The target is a phage protein of the HK97 gp10 family. Its binding site is a largely hydrophobic surface formed by helices from both ends of the chain, bordered by a strand and loops.

Target sequence: MPEIKVEGLDRLMRKLELLPDELDDALWDANFDVVEEADQIVVRELQSSMKHSTGELAGSLHYEVVKDEDGHIRGRLFSNDPVATYREFGTGLVGQASEKVLPDGINPVYTQHPWFIPVNAVDSDLNAIYGMPIIKINGKKYYRTNGQPARQFMTPAIQEAGKEAPEIIKDRVHKKLGELTDGL

The starting design is a 69-residue minibinder with two helices.

Starting sequence: MEELEEALLELAEEFVEEIIKIMAKEQRAWLSSTNGEQQLKEAKRQRKELEKEYKKKLREIAEKYEKKS

Structure prediction before any mutation:
Amino acid sequence: MPEIKVEGLDRLMRKLELLPDELDDALWDANFDVVEEADQIVVRELQSSMKHSTGELAGSLHYEVVKDEDGHIRGRLFSNDPVATYREFGTGLVGQASEKVLPDGINPVYTQHPWFIPVNAVDSDLNAIYGMPIIKINGKKYYRTNGQPARQFMTPAIQEAGKEAPEIIKDRVHKKLGELTDGL
Amino acid sequence: MEELEEALLELAEEFVEEIIKIMAKEQRAWLSSTNGEQQLKEAKRQRKELEKEYKKKLREIAEKYEKKS
């Protein structure tokens, strides 16, 4: 009986020596859970604006978990569609003035003057959709715009999902410990 | 077995309870618009020190009970 205990304790000791390294897996899984929840929040937000919905925008979202050069494991929610950037931070002077929360390292550059869109260059009525005034220059009609306000959707979703992160981390870490000590 | 196993499991549970707090700090630092990078570096330093202390205590427990048996 004592000899059997010694062999099992050697195995337990080896597992517990690896526990800190095994917790990286738990952290990876927790970050994946958080960004997956953030993605679901964004999709629901965009879909709930049915007549203002941009299904292409919702379909452009990606999420992943990465380990950076400093060894930090973190989740990313991103889109390579420029429309996502324009919606998140706004455009032009209107976007610059609009209320928003900027993530670390994000410094948007805004056009500092109005611009003009020929009315005949678009199929949509931008006055009806965005409130852009129509002006006439040399007999041709143009929409005049100073941009659009920030309508953040990705940052708030990450912040909302992040409220659950401590509990998700706790659950994943305890699950890992249980797996290492199972069979004792 | 009973004393050694209990001591090892108690140490592991204490380590887990402390590491969870540090990992939560790492997550919150990503949402900070100020001092986020500094908070991440501090949390990582705390994690490394906690892991080092854990491994030291783990070896001390094993050595103590091996000498008794």
């Amino acid at each position: 009986m004592p000899e059997i205990k010694v062999e099992g304790l050697d195995r337990l000791m080896r597992k517990l020596e690896l526990l800190p390294d095994e917790l990286d897996d738990a952290l990876w899984d927790a970050n994946f859970d958080v960004v997956e929840e953030a993605d679901q929040i964004v999709v629901r937000e965009l879909q709930s604006s049915m007549k203002h919905s941009t299904g292409e925008l919702a379909g452009s979202l990606h999420y992943e978990v990465v380990k950076d050069e400093d060894g930090h494991i973190r989740g990313r929610l991103f889109s390579n569609d420029p429309v996502a950037t324009y919606r998140e931070f706004g455009t032009g002077l209107v976007g610059q003035a609009s209320e928003k929360v900027l993530p670390d390292g994000i410094n948007p550059v805004y056009t500092q003057h109005p611009w003009f869109i020929p009315v005949n260059a678009v199929d949509s009525d931008l006055n009806a959709i965005y409130g852009m005034p129509i002006i006439k220059i040399n007999g041709k009609k143009y929409y005049r715009t100073n941009g659009q306000p920030a309508r953040q959707f990705m940052t708030p979703a990450i912040q909302e999902a992040g409220k659950e992160a401590p509990e998700i981390i706790k659950d994943r870490v305890h699950k890992k410990l249980g797996e290492l000590t199972d069979g004792l | 077995m009973e004393e050694l196993e209990e001591a090892l499991l108690e140490l592991a549970e204490e380590f887990v309870e402390e590491i969870i707090k540090i990992m939560a700090k790492e997550q919150r630092a990503w949402l900070s618009s100020t001092n986020g990078e500094q908070q991440l570096k501090e949390a990582k330093r705390q994690r490394k020190e906690l892991e080092k202390e854990y491994k030291k205590k783990l070896r001390e427990i094993a050595e103590k009970y091996e000498k008794k048996s």

Every effect reported here rests on a computer model's assessment of the interface, so structures and outcomes alike are predicted, not measured. Each variant is made from and compared with the parent, the best design so far, and its substitutions carry forward only if it improves on that parent.

## Variant 1

How would you characterise the binding outcome of Y54L?

Prediction: Greatly impaired binding. Y54, on the binder's second helix, lies against target L16, L19 and P20 and hydrogen-bonds to the L16 backbone. With leucine, the binder cannot be placed reliably. Leucine has neither the ring nor the hydroxyl, and both losses may matter.

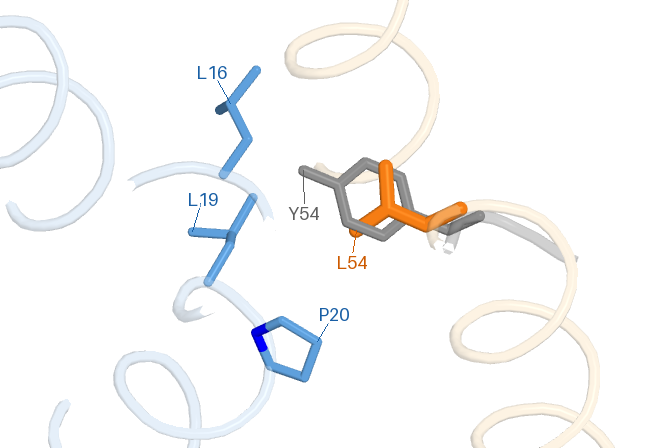
Y54L beside target L16, L19 and P20, with the old side chain gray, the new one orange and target residues blue. Only one of the repeated predictions is pictured each time, with dashes for its possible hydrogen bonds; a bond that most other predictions lack is treated as absent in the text.

## Variant 2

Is E17R+I20L+A62T tolerated without loss of affinity?

Prediction: No, affinity is expected to fall. Binder position 17 loses a marginal contact with target H174. However, the new leucine keeps target K170, V173 and H174 and adds I169, while the threonine still meets target M13. These contacts do not clearly explain the decline.

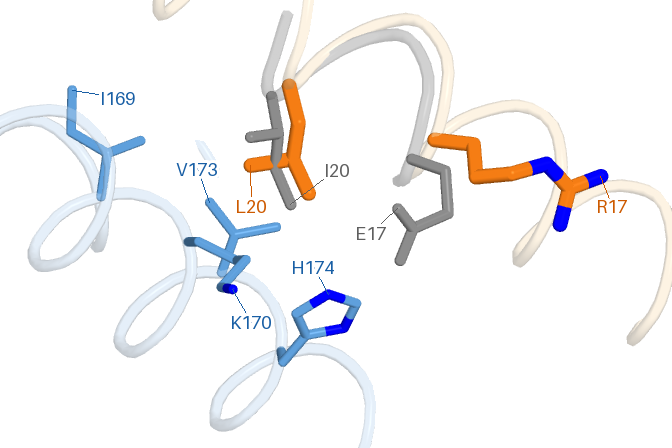
I20L and E17R near target I169, K170, V173 and H174.

## Variant 3

Is binding lower or higher after E2Y+Y54L+A62R?

Prediction: Lower. Binder L54 retains only target P20, giving up L16, L19 and the hydrogen bond, a plausible cause. Binder position 2 still has no stable partner, and position 62 still meets target M13. Why the loss is milder than with Y54L alone is unclear.

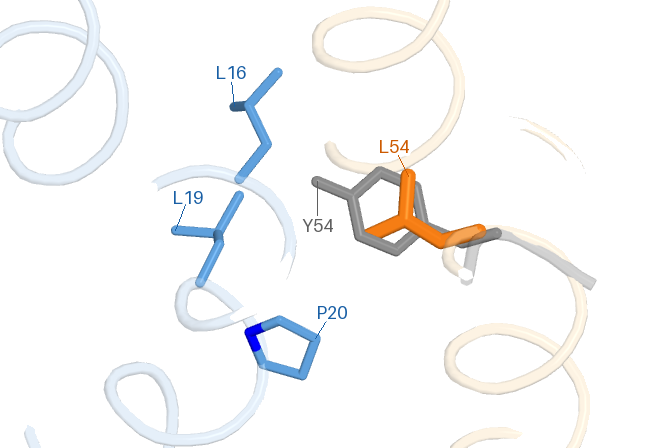
Y54L with target L16, L19 and P20.

## Variant 4

What is the effect of L9F+F15I+E17L on binding?

Prediction: Strongly negative. In the parent, binder L9 rests on target L12, T181 and L184, and binder F15 covers target L19, P20 and L23. The variant yields no trustworthy complex. Reshaping these hydrophobic side chains may spoil the fit, although E17L could also contribute.

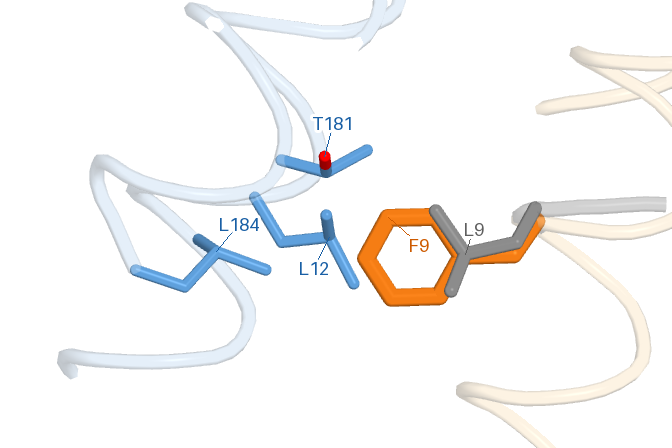
L9F near target L12, T181 and L184.

## Variant 5

How does binding fare with V16F+E17L+E51Q?

Prediction: It is severely impaired. The parent's V16 sits against target V173 and L177, its E17 grazes target H174, and its E51 meets target P20. Phenylalanine may be too bulky for the valine's place, but there is no dependable bound structure to show this.

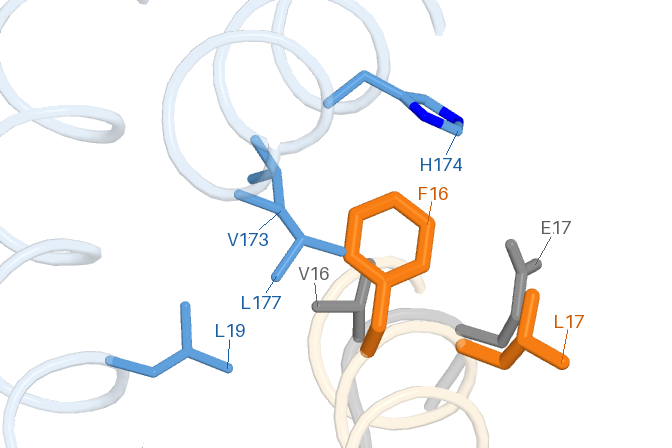
V16F and E17L near target L19, V173, H174 and L177.

## Variant 6

Can the binder take K44M without losing affinity?

Prediction: Yes, with modelled affinity about unchanged. Methionine loses the lysine's hydrogen bond to the target D70 backbone but still leans on target H72. This suggests that a long nonpolar chain can stand in for the charged one here.

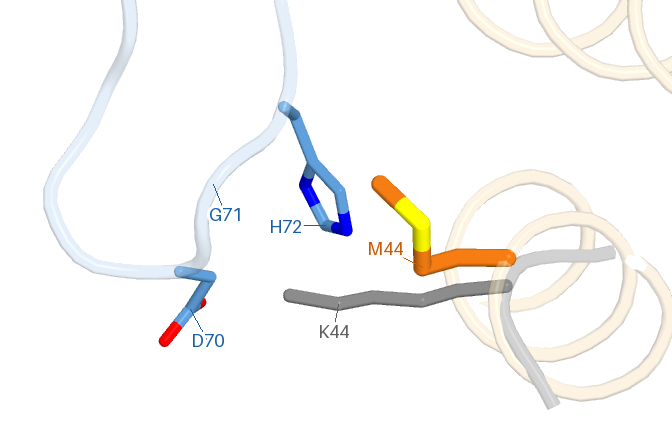
K44M beside target D70, G71 and H72.

## Variant 7

Does F15N+E26I+K44Y leave binding lower or higher?

Prediction: Much lower. Binder N15 only grazes target L19 and L23, which the phenylalanine covers along with P20. Binder position 26 loses its faint touch on target L27, while binder Y44 keeps target H72 and hydrogen-bonds to the I73 backbone. Placing a small polar residue over a hydrophobic patch probably outweighs any gains.

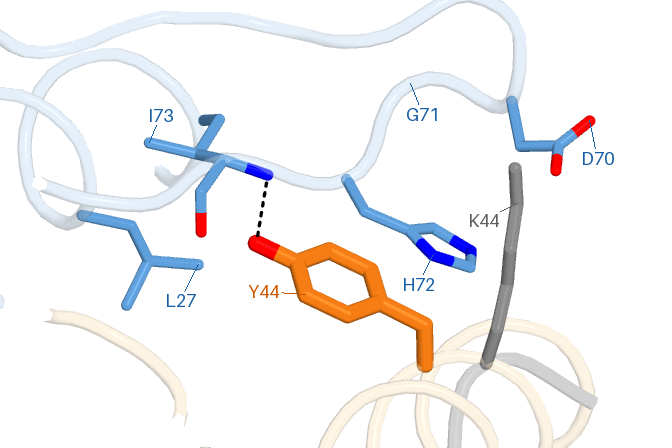
K44Y near target D70, G71, H72 and I73.

## Variant 8

What effect does L9F+L40M+Y54D have on binding?

Prediction: A strongly negative one. The parent's L9 meets target L12, T181 and L184, and its L40 meets target H72. No convincing complex emerges for the variant. Y54D is a likely contributor, since it replaces a ring with a charge beside nonpolar target L16, L19 and P20.

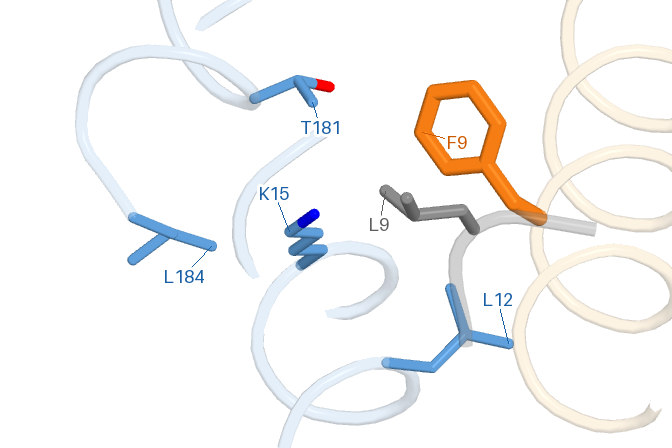
L9F with target L12, K15, T181 and L184.

## Variant 9

How would you describe binding after A12E+E13I+L58H?

Prediction: Greatly impaired. The parent's L58 lies against target M13, L16 and E17, and its A12 and E13 both brush target L177. The variant's placement is uncertain. Glutamate at 12 and histidine at 58 may be too polar for these surroundings, though neither is tested alone.

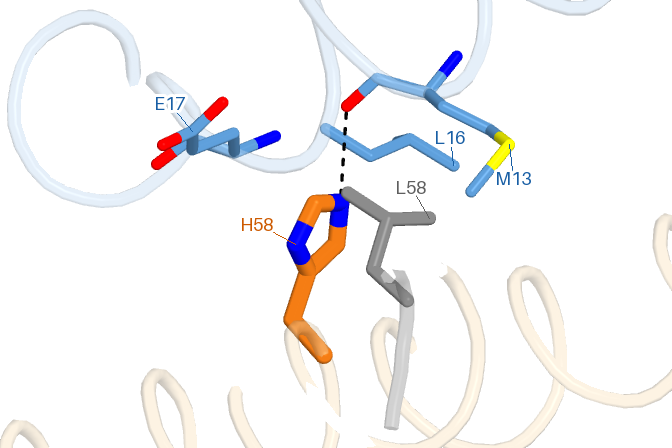
L58H beside target M13, L16 and E17.

## Variant 10

Is affinity preserved with E26Y+Q27T+L31H?

Prediction: No, computed affinity drops. The shorter binder T27 keeps target A165 but loses I169 and the hydrogen bond to target N31. Binder Y26 bonds to the target I73 backbone and binder H31 settles on target I158, apparently without making up the difference.

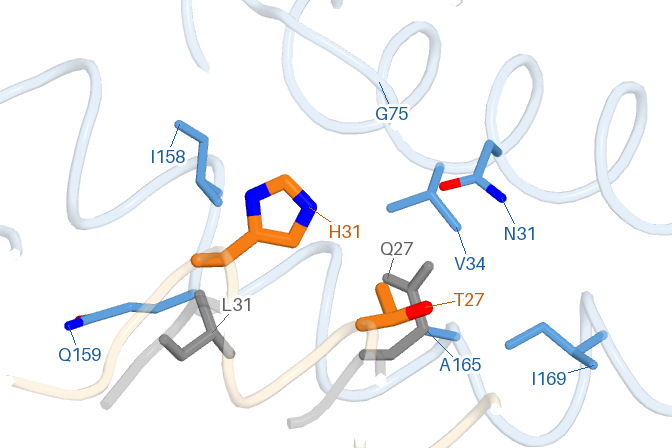
Q27T and L31H near target N31, I158, A165 and I169.

## Variant 11

Is binding weaker or stronger after E51M+L58F+A62G?

Prediction: Much weaker. In the parent, these second-helix positions line up along target M13, L16, E17 and P20. The variant has no reliable docking arrangement. The larger ring may crowd the interface, and glycine may loosen the helix.

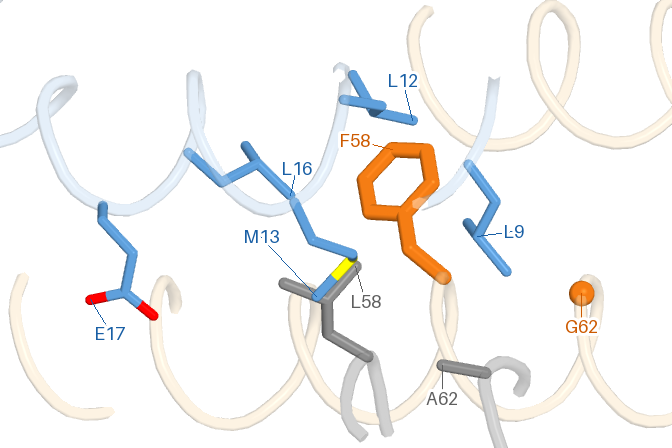
L58F and A62G near target M13, L16 and E17.

## Variant 12

What is the effect of L31F on binding?

Prediction: Positive. Leucine, near the end of the binder's first helix, only skims target I158 and Q159. Phenylalanine reaches target N31, V34, I158, G162 and A165, probably filling space beside the small glycine and alanine. This variant becomes the parent.

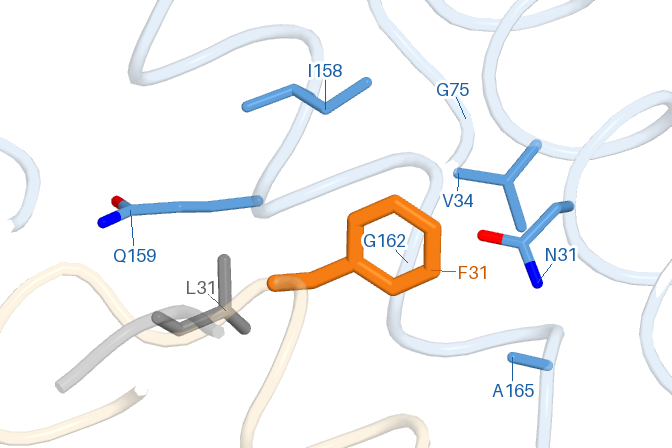
L31F among target N31, V34, I158, G162 and A165.

## Variant 13

What is the binding outcome of L8K+K44S+R47L?

Prediction: Severely impaired binding. The parent's L8 touches target M13, its K44 meets target H72, and its R47 forms a salt bridge with target D24. The variant cannot be positioned with confidence. Removing that charge pair while adding a charge to a hydrophobic contact could explain the loss.

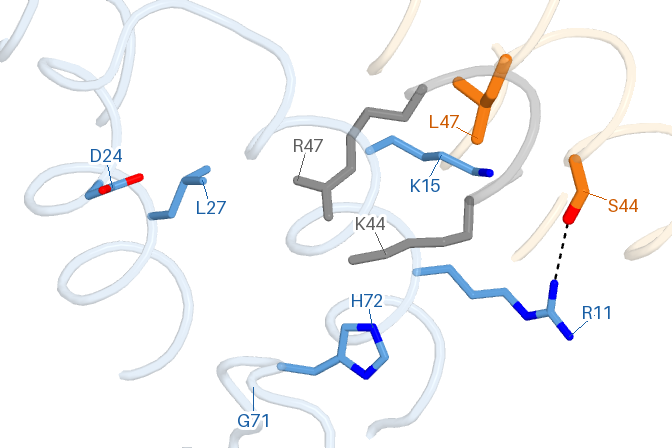
R47L and K44S near target D24, L27, G71 and H72.

## Variant 14

Is A24I+Q27S+S33G tolerated without loss of affinity?

Prediction: Yes, and modelled affinity even improves. Binder I24 keeps target P166 and adds K170. In the binder's loop, G33 trades a hydrogen bond to target Q159 for a backbone-to-backbone bond with target D104, perhaps helped by glycine's flexibility. Binder S27 gives up the bond to target N31 and most of its packing, so that bond appears dispensable here. No single substitution can take the credit, and all three join L31F in the new parent.

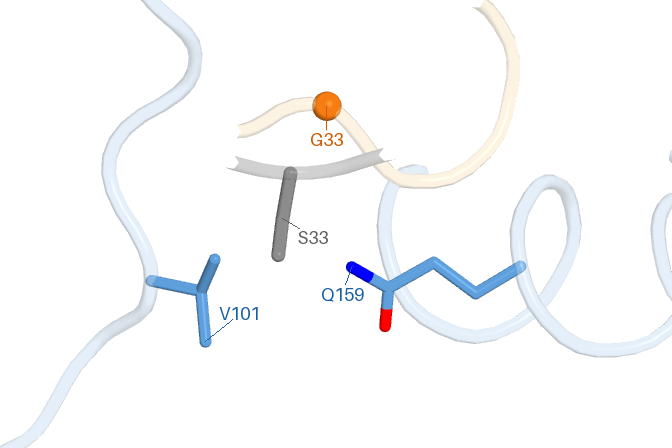
S33G with target V101 and Q159.

## Variant 15

Does binding end up lower or higher with L8R+A12Q+L40Y?

Prediction: Lower. Binder R8 keeps target L12 and M13 and adds L16, binder position 12 shifts from target L16 to L177, and binder Y40 engages target H72 and the I73 backbone. Despite the added contacts, polar groups at 8 and 12 may be costly to bury. Binder E37 also approaches the like-charged target D70.

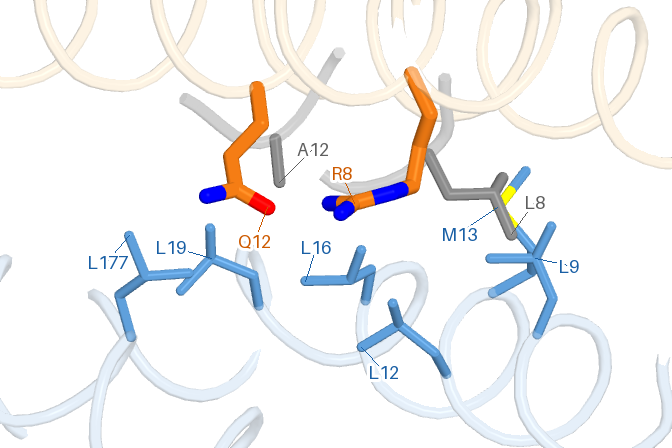
L8R and A12Q near target L12, M13, L16 and L177.

## Variant 16

What is the effect of L4I on binding?

Prediction: Neutral. Leucine and isoleucine both rest on target L9, suggesting that either shape suits the start of the binder's first helix. The parent is kept.

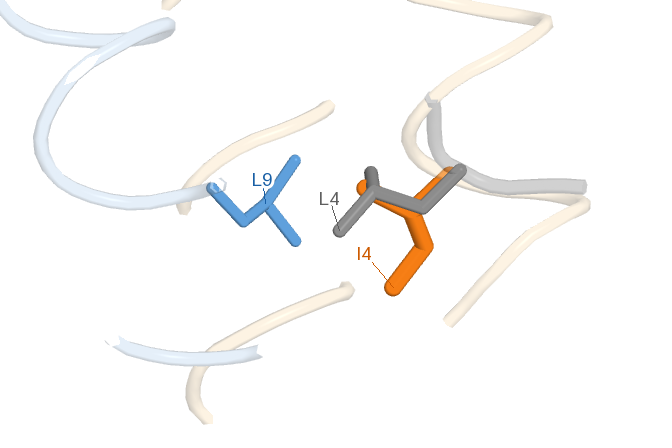
L4I beside target L9.

## What the target wants

The best design overall carries A24I+Q27S+L31F+S33G. It is predicted to bind better than the start, with a confidently modelled interface.

Final sequence: MEELEEALLELAEEFVEEIIKIMIKESRAWFSGTNGEQQLKEAKRQRKELEKEYKKKLREIAEKYEKKS

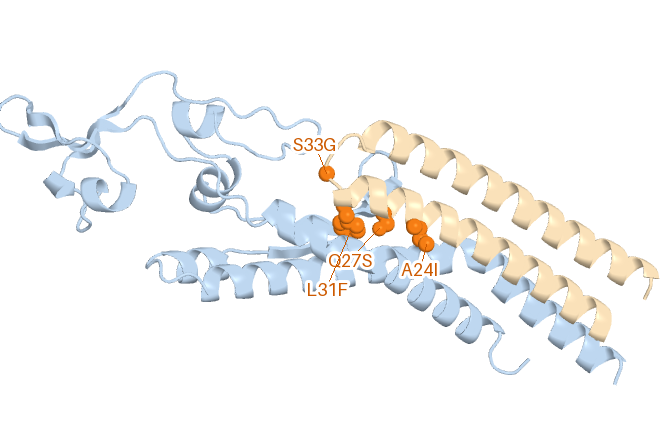
The final complex, with the target pale blue, the binder pale orange and side chains that differ from the start as orange spheres.

The predictions favor a continuous hydrophobic face on the binder's first helix: L8, L9, A12, F15, V16, I19, I20 and M23. On its second helix, they favor keeping Y54, with its ring and hydrogen bond to the target L16 backbone, and, less certainly, L58 and the R47 salt bridge to target D24.

The clearest gain comes from phenylalanine at binder position 31, against target V34, I158, G162 and A165. Isoleucine at 24, serine at 27 and glycine at 33 are favored as a set. Binder position 4 accepts isoleucine, and 44 accepts methionine.

The predictions argue against replacing binder Y54. They also disfavor variants with polar or charged residues at binder positions 8, 12, 15 and 58, or phenylalanine at 9, 16 and 58, although that evidence comes from combined substitutions. Extra bulk seems most useful where a side chain falls short of the target, and risky where it already fits.